Interviewer: The binder covers a patch of a Methanosarcina PIN domain-containing protein, where a loop bearing proline, tryptophan, leucine and histidine lies beside several helices.

The target reads: MIIFDASSIIYLLREAYFPRAFEISKKQGYDLAITEHVYKELETNPETFNLLNSCKDFIVIHNVDKKCISRISKRYPWLHEGEISVLCACIDKEQSGENYKCIINEIAGQLSSGFGIKANGTIDLLLGGKE

The starting nanobody reads: QVQLQESGGGLVQAGGSLRLSCAASGSISSIFSTGWYRQAPGKEREFVAAIASNGETGYADSVKGRFTISRDNAKNTVYLQMNSLKPEDTAVYYCAVRRYSDPTRDYWGQGTQVTVSS

Here is the predicted structure of the unmutated complex.
């Protein structure tokens, strides 16, 4: 599963790279995903929601434990709930030993190693076929 | 949108102090948080400190007890007071701003150089 934050999924959708990203990810055995919290953030802005709806059948909505989000939100009040939920999803995948990639903005991405998240990626690496 | 101007960088001896400033202008009423990040040559940009609009603060472990982030709402300016500076603190320091109304974007300053000599 490749899990995107709000800024990363919107960049992918807005730049018309989504069909290529979907094709590459399926060949590598990954589903493309956002969290339910990222979906909710994008839903509040008609422009971003329209972009998301154009590809919603190809994006999995991943559920995230509210306890993890609440704990991290208290520690990091300068982060948005959507990106915290992506960190939580990636923590869960790392701990379970499942294959995953975490594509998240630079600010929230600073915390990844401190949470033991090892499978960080970028859209450029995804589209270039490198890992 | 939001325009950011960093200042206060320079050359300082180890054990010395500097105060960085990040002045924000434009659509500043929607600011959710302001943070400081740094990038040393050949390294990735790393978190230093942040302050939320509610006044809550946080710091990287490497700077806790030495650096203090604060905000002057009258000047729309966020400060980073850096004390007990070490050569390892040498980097370009960037401020970044996040808004309530746009969780898809971050706004970055151009950076200010801090050099700590031994």
């Amino acid at each position: 599963m490749i899990i995107f934050d709000a800024s990363s999924i919107i960049y992918l959708l807005r730049e018309a790279y989504f069909p290529r990203a979907f094709e590459i990810s399926k060949k590598q055995g990954y589903d493309l995903a956002i969290t339910e919290h990222v979906y909710k953030e994008l839903e509040t802005n008609p422009e971003t929601f329209n972009l998301l709806n154009s590809c919603k059948d190809f994006i999995v909505i991943h559920n995230v434990d509210k306890k993890c989000i609440s704990r991290i939100s208290k520690r990091y009040p300068w982060l948005h709930e959507g990106e915290i939920s992506v960190l939580c999803a990636c923590i869960d995948k790392e701990q379970s030993g499942e294959n995953y990639k975490c594509i998240i903005n630079e600010i929230a991405g600073q915390l990844s190693s401190g949470f033991g998240i090892k499978a960080n990626g970028t859209i450029d690496l995804l589209l270039g076929g490198k890992e | 949108q939001v325009q950011l101007q960093e200042s206060g960088g320079g050359l300082v001896q180890a054990g010395g102090s500097l105060r960085l400033s990040c002045a924000a202008s434009g659509s500043i009423s929607s600011i959710f948080s302001t943070g400081w990040y740094r990038q040393a040559p050949g390294k990735e940009r790393e978190f230093v400190a942040a302050i939320a609009s509610n006044g809550e603060t946080g710091y990287a472990d490497s700077v806790k007890g030495r650096f203090t982030i604060s905000r002057d709402n009258a000047k729309n300016t966020v400060y980073l007071q850096m004390n007990s500076l070490k050569p390892e603190d040498t980097a370009v320091y960037y401020c970044a701003v996040r808004r309530y109304s746009d969780p898809t974007r971050d706004y970055w300053g151009q950076g200010t150089q801090v050099t700590v000599s031994s």

How do they meet?

Designer: Every structure and outcome here is computed, with nothing measured at the bench. Numbering runs sequentially along each chain, without an antibody scheme. The nanobody's CDR1 and CDR2 loops and its framework Phe47 gather around the target loop from Pro77 to His80. CDR3 reaches both that loop and the helices, while other framework residues cover target Glu106, Ile107 and Gln110.

Interviewer: Take binder Gly58 to Ile. This CDR2 glycine just grazes target Trp78. What happens?

Designer: The modelled interaction gets much weaker, and the mutant has no reliable placement on the target. A branched side chain may not fit there, or the backbone may need glycine's flexibility.

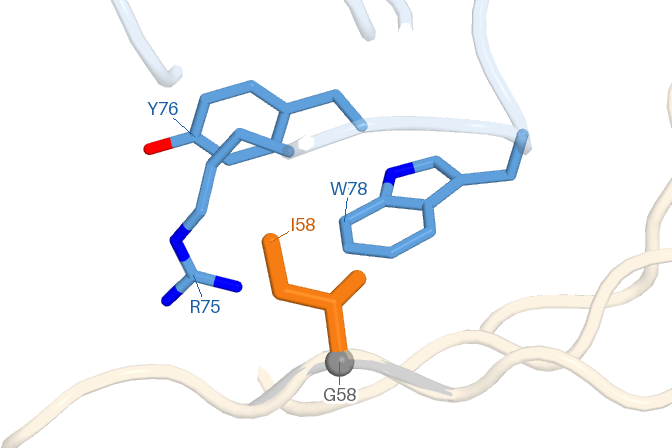
Gly58 to Ile is overlaid on the earlier pose near target Arg75, Tyr76 and Trp78, with the old residue gray, the new orange and the target blue. These views use one predicted model apiece and draw its polar contacts as dashes; the text goes by what most predictions agree on, which may be fewer bonds.

Interviewer: What about Phe32 to Ile in CDR1? The ring rests against target Trp78, Leu79 and His80.

Designer: That is predicted to be very harmful, and no convincing complex emerges. Isoleucine is hydrophobic too, but probably cannot replace a broad, flat ring lying along the loop.

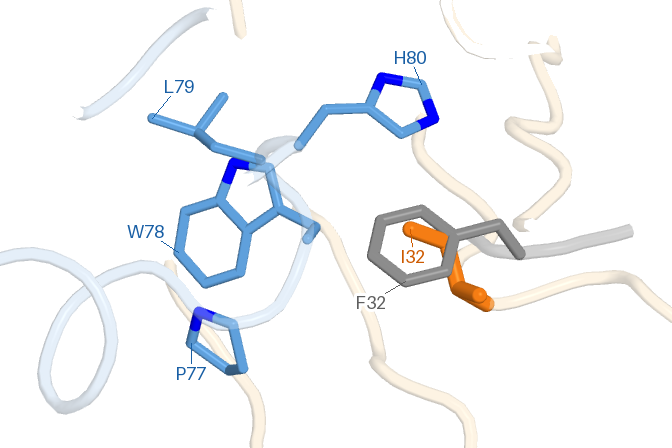
Phe32 to Ile is shown with target Pro77, Trp78, Leu79 and His80.

Interviewer: And binder Gly58 to Phe, at the edge of target Trp78?

Designer: Predicted binding falls far below that of the starting design. The mutant's position is uncertain, so I can only suggest that the ring lacks room.

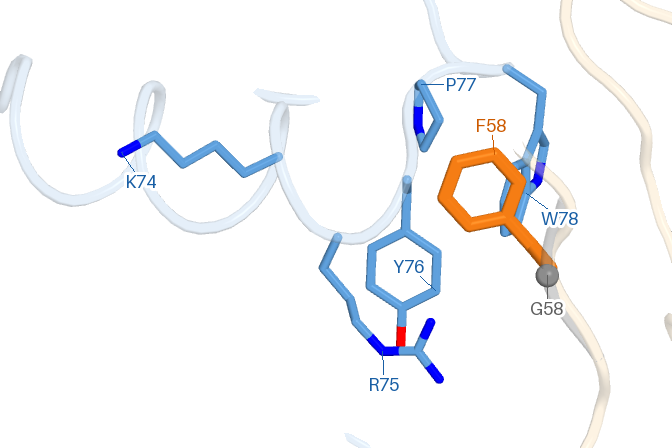
Gly58 to Phe is overlaid on the earlier pose beside target Lys74 through Trp78.

Interviewer: Ala52 in CDR2 touches target Pro77. How does Ala52 to Val fare?

Designer: The modelled interaction gets stronger, and this mutant becomes the working design. Valine keeps the contact with Pro77 and also reaches target Trp78. Its extra methyl groups plausibly fill a small space beside the two rings, burying more nonpolar surface.

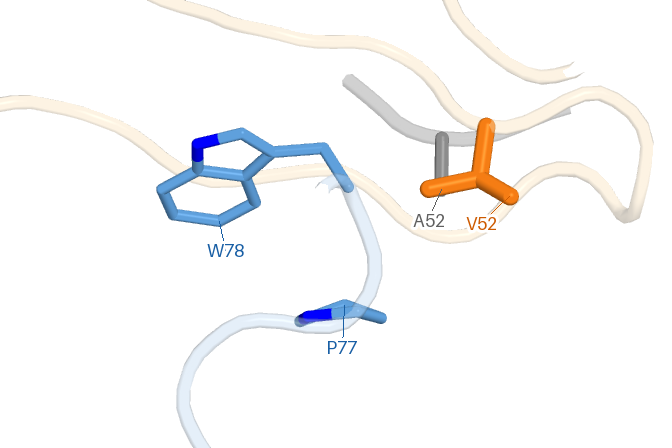
Ala52 to Val is shown with target Pro77 and Trp78.

Interviewer: In CDR3, Thr104 sits against the target's helical Ala6 and Ile10. What does Thr104 to Ser do?

Designer: It greatly weakens the modelled interaction. Serine makes no consistent target contact, and the nanobody shifts. Binder Tyr100 now touches target Glu41, and binder Ser101 hydrogen bonds to it. However, binder Ser33 and Ala50 lose their packing against target Trp78, and binder Phe47 loses its backbone hydrogen bond to target Gln110. Threonine's methyl group may seat CDR3 on the nonpolar patch and so help align the whole interface.

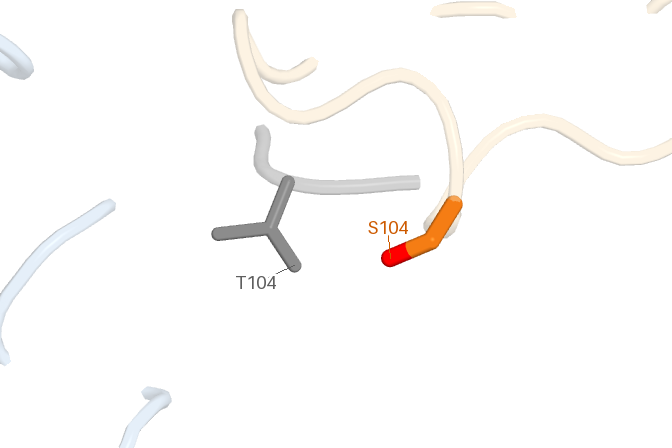
Thr104 to Ser is shown with the earlier binder overlaid on the new pose.

Interviewer: Consider Ser33 to Pro in CDR1, where the serine lies against target Trp78.

Designer: The substitution is predicted to be strongly harmful, leaving no dependable bound arrangement. Proline restricts the backbone and removes its amide hydrogen, which could distort this stretch, including neighbouring Phe32.

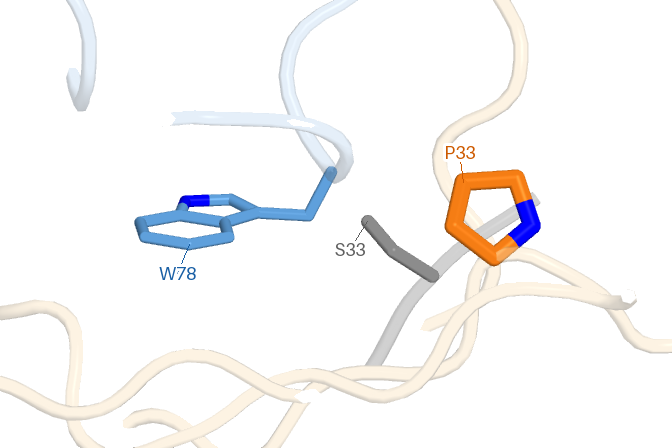
Ser33 to Pro is shown with target Trp78.

Interviewer: Arg99 in CDR3 makes a backbone hydrogen bond to target His80. What comes of Arg99 to Leu?

Designer: It is predicted to be helpful, so Leu99 joins Val52 in the working design. The backbone bond persists and the residue gains no contact, so the contacts do not explain the improvement. Leucine might favor a useful loop shape, or removing a positive charge might help.

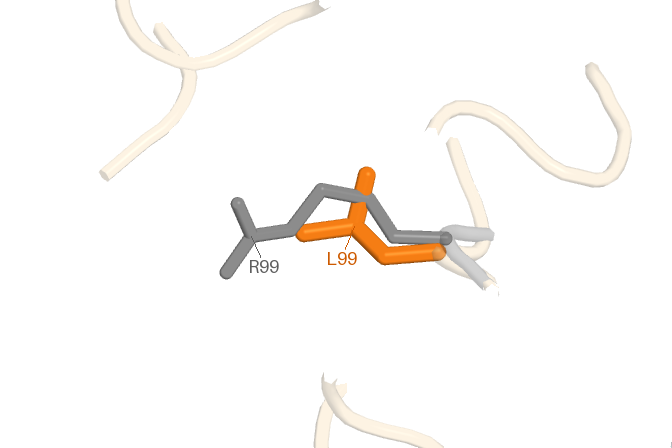
Arg99 to Leu is shown with no target residue near enough to draw.

Interviewer: How about Asp106 to Gln in the binder's CDR3? The aspartate leans on target Ile107.

Designer: The modelled interaction becomes far weaker, and the binder cannot be placed with confidence. Contact with isoleucine does not call for a negative charge, so I suspect aspartate's charge or shorter length supports the shape of CDR3.

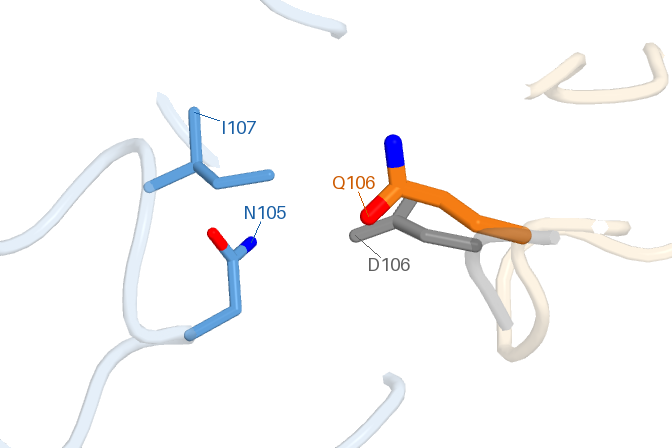
Asp106 to Gln is shown with target Asn105 and Ile107.

Interviewer: Suppose Phe32 to Ile is repeated with Val52 and Leu99 in the binder. The phenylalanine still contacts target Trp78, Leu79 and His80.

Designer: Predicted binding again drops sharply, with no trustworthy complex. Seeing this in both backgrounds supports the idea that the ring's shape matters.

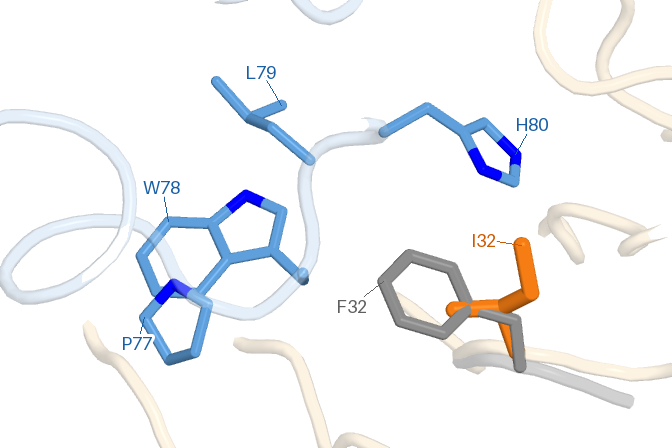
Phe32 to Ile is overlaid on the earlier pose beside target Pro77 through His80.

Interviewer: Ala50 in CDR2 sits against target Trp78. What is expected from Ala50 to Val?

Designer: A much weaker modelled interaction. Valine still touches Trp78, but binder Ser33 loses its hydrogen bond to that residue's backbone, and binder Phe32 loses contact with target Leu79. The added bulk probably nudges the target loop away from CDR1. The same substitution that suits position 52 can thus disturb a spot that seems already filled.

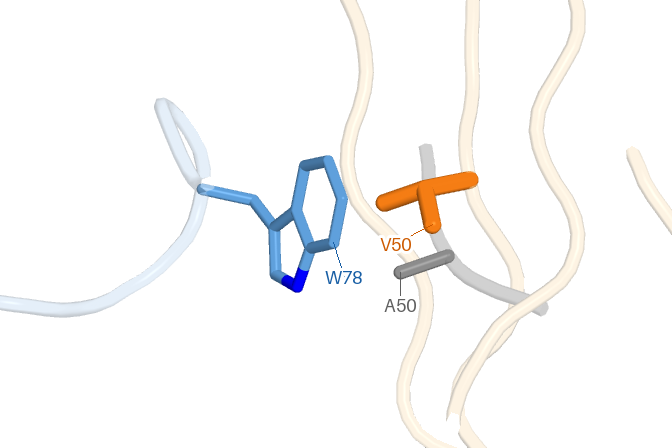
Ala50 to Val is shown with target Trp78.

Interviewer: And binder Val52 to Phe, where valine meets target Pro77 and Trp78?

Designer: That is predicted to do considerable harm, and no clear binding arrangement appears. Taken together, alanine, valine and phenylalanine suggest a space that holds a small branched group but not a large ring.

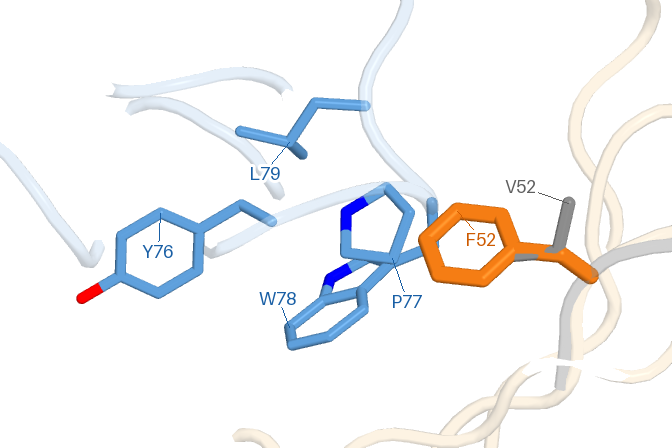
Val52 to Phe is overlaid on the earlier pose near target Tyr76, Pro77, Trp78 and Leu79.

Interviewer: Arg105 in CDR3 only brushes target Arg14, another positive residue. What happens with Arg105 to Gly?

Designer: The modelled interaction weakens greatly. The nanobody binds in a different orientation, with its Gly105 making a backbone hydrogen bond to target Arg75. Glycine may leave CDR3 too flexible to hold its earlier shape.

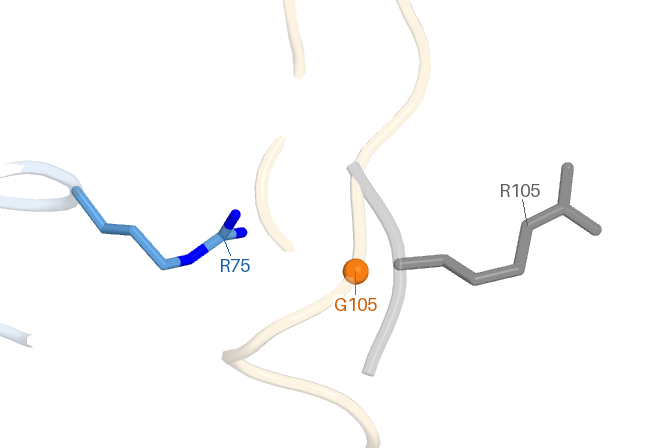
Arg105 to Gly is shown near target Arg75, with the earlier binder overlaid on the new pose.

Interviewer: What about binder Arg105 to Glu, reversing the charge near target Arg14?

Designer: It too is predicted to be very harmful, with no credible placement. Opposite charges might be expected to attract, yet neither substitution gains from removing the like-charge pair. The binder's arginine may have a structural role that its target contacts do not reveal.

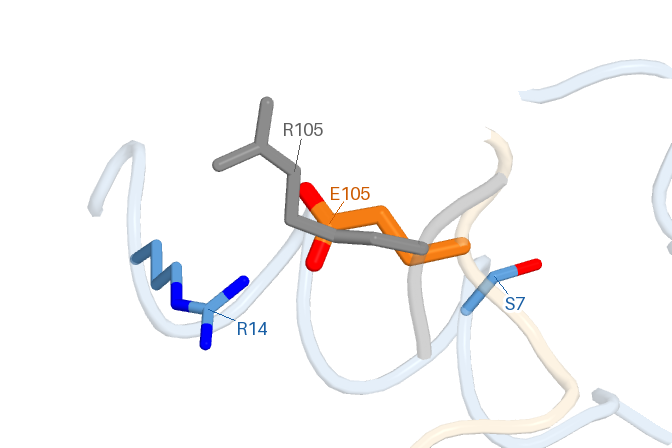
Arg105 to Glu is overlaid on the earlier pose near target Ser7 and Arg14.

Interviewer: Binder Gly58 has that glancing contact with target Trp78. How does Gly58 to Tyr turn out?

Designer: Far weaker than the working design in the predictions, and without a well-defined complex. Isoleucine, phenylalanine and tyrosine are all bulky, so these mutants cannot distinguish crowding from a need for glycine itself.

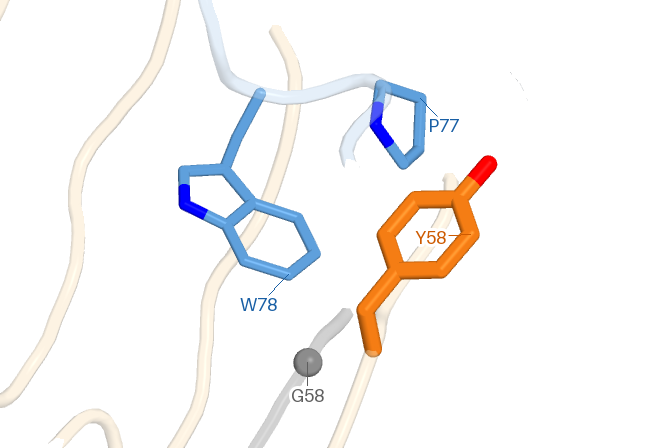
Gly58 to Tyr is shown with target Pro77 and Trp78.

Interviewer: And binder Thr104 to Met, replacing the side chain on target Ala6 and Ile10?

Designer: The modelled interaction gets weaker, so threonine stays. Methionine instead contacts target Arg71, Arg75 and Phe115, with a backbone hydrogen bond to Arg75, while binder Arg45 loses its packing against target Glu106. Neither serine nor methionine keeps the original contacts, suggesting that threonine's compact, branched shape suits that patch.

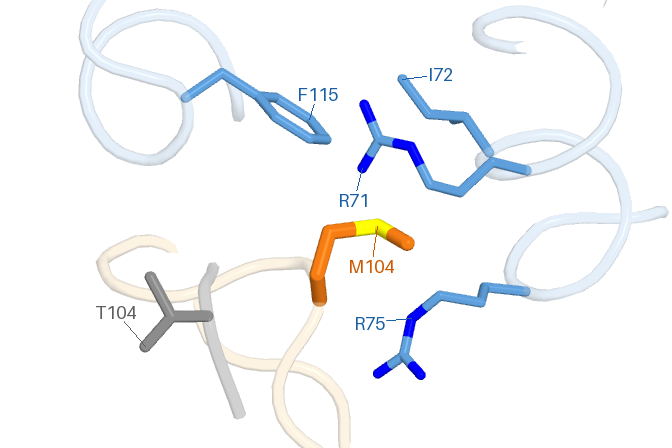
Thr104 to Met is shown with target Arg71, Ile72, Arg75 and Phe115, with the earlier binder overlaid on the new pose.

Interviewer: Which design comes out best overall?

Designer: The one carrying Ala52 to Val and Arg99 to Leu. Its modelled interaction is much stronger than the starting nanobody's, though confidence in the interface is moderate.

Its sequence is: QVQLQESGGGLVQAGGSLRLSCAASGSISSIFSTGWYRQAPGKEREFVAAIVSNGETGYADSVKGRFTISRDNAKNTVYLQMNSLKPEDTAVYYCAVRLYSDPTRDYWGQGTQVTVSS

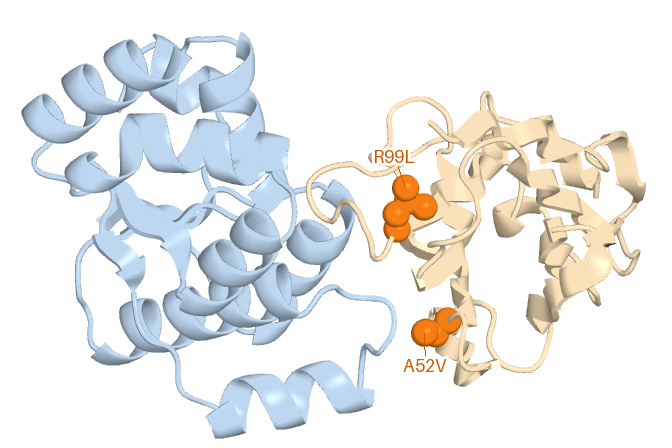
The final complex shows the target in pale blue and the binder in pale orange, with Val52 and Leu99 as orange spheres.

Interviewer: So what does this target want from a binder?

Designer: The predictions favor a close fit around target Trp78 and its loop. On the binder, that means an aromatic Phe32, small residues at Ser33, Ala50 and Gly58, and a modest hydrophobic group at Val52. In CDR3 they favor Thr104 against target Ala6 and Ile10, leucine over arginine at position 99, and keeping Arg105 and Asp106.

The modelled interface also uses salt bridges from binder Arg98 to target Glu83 and from binder Arg45 to target Glu106. Among the framework aromatics, Phe47 meets target Trp78, while Tyr37 and Trp108 meet target Ile107. No mutant tests these binder positions.

The predictions argue against extra bulk at binder positions 50 and 58, a large ring at 52, proline at 33, and assuming that a conservative substitution or a lightly contacting position is safe.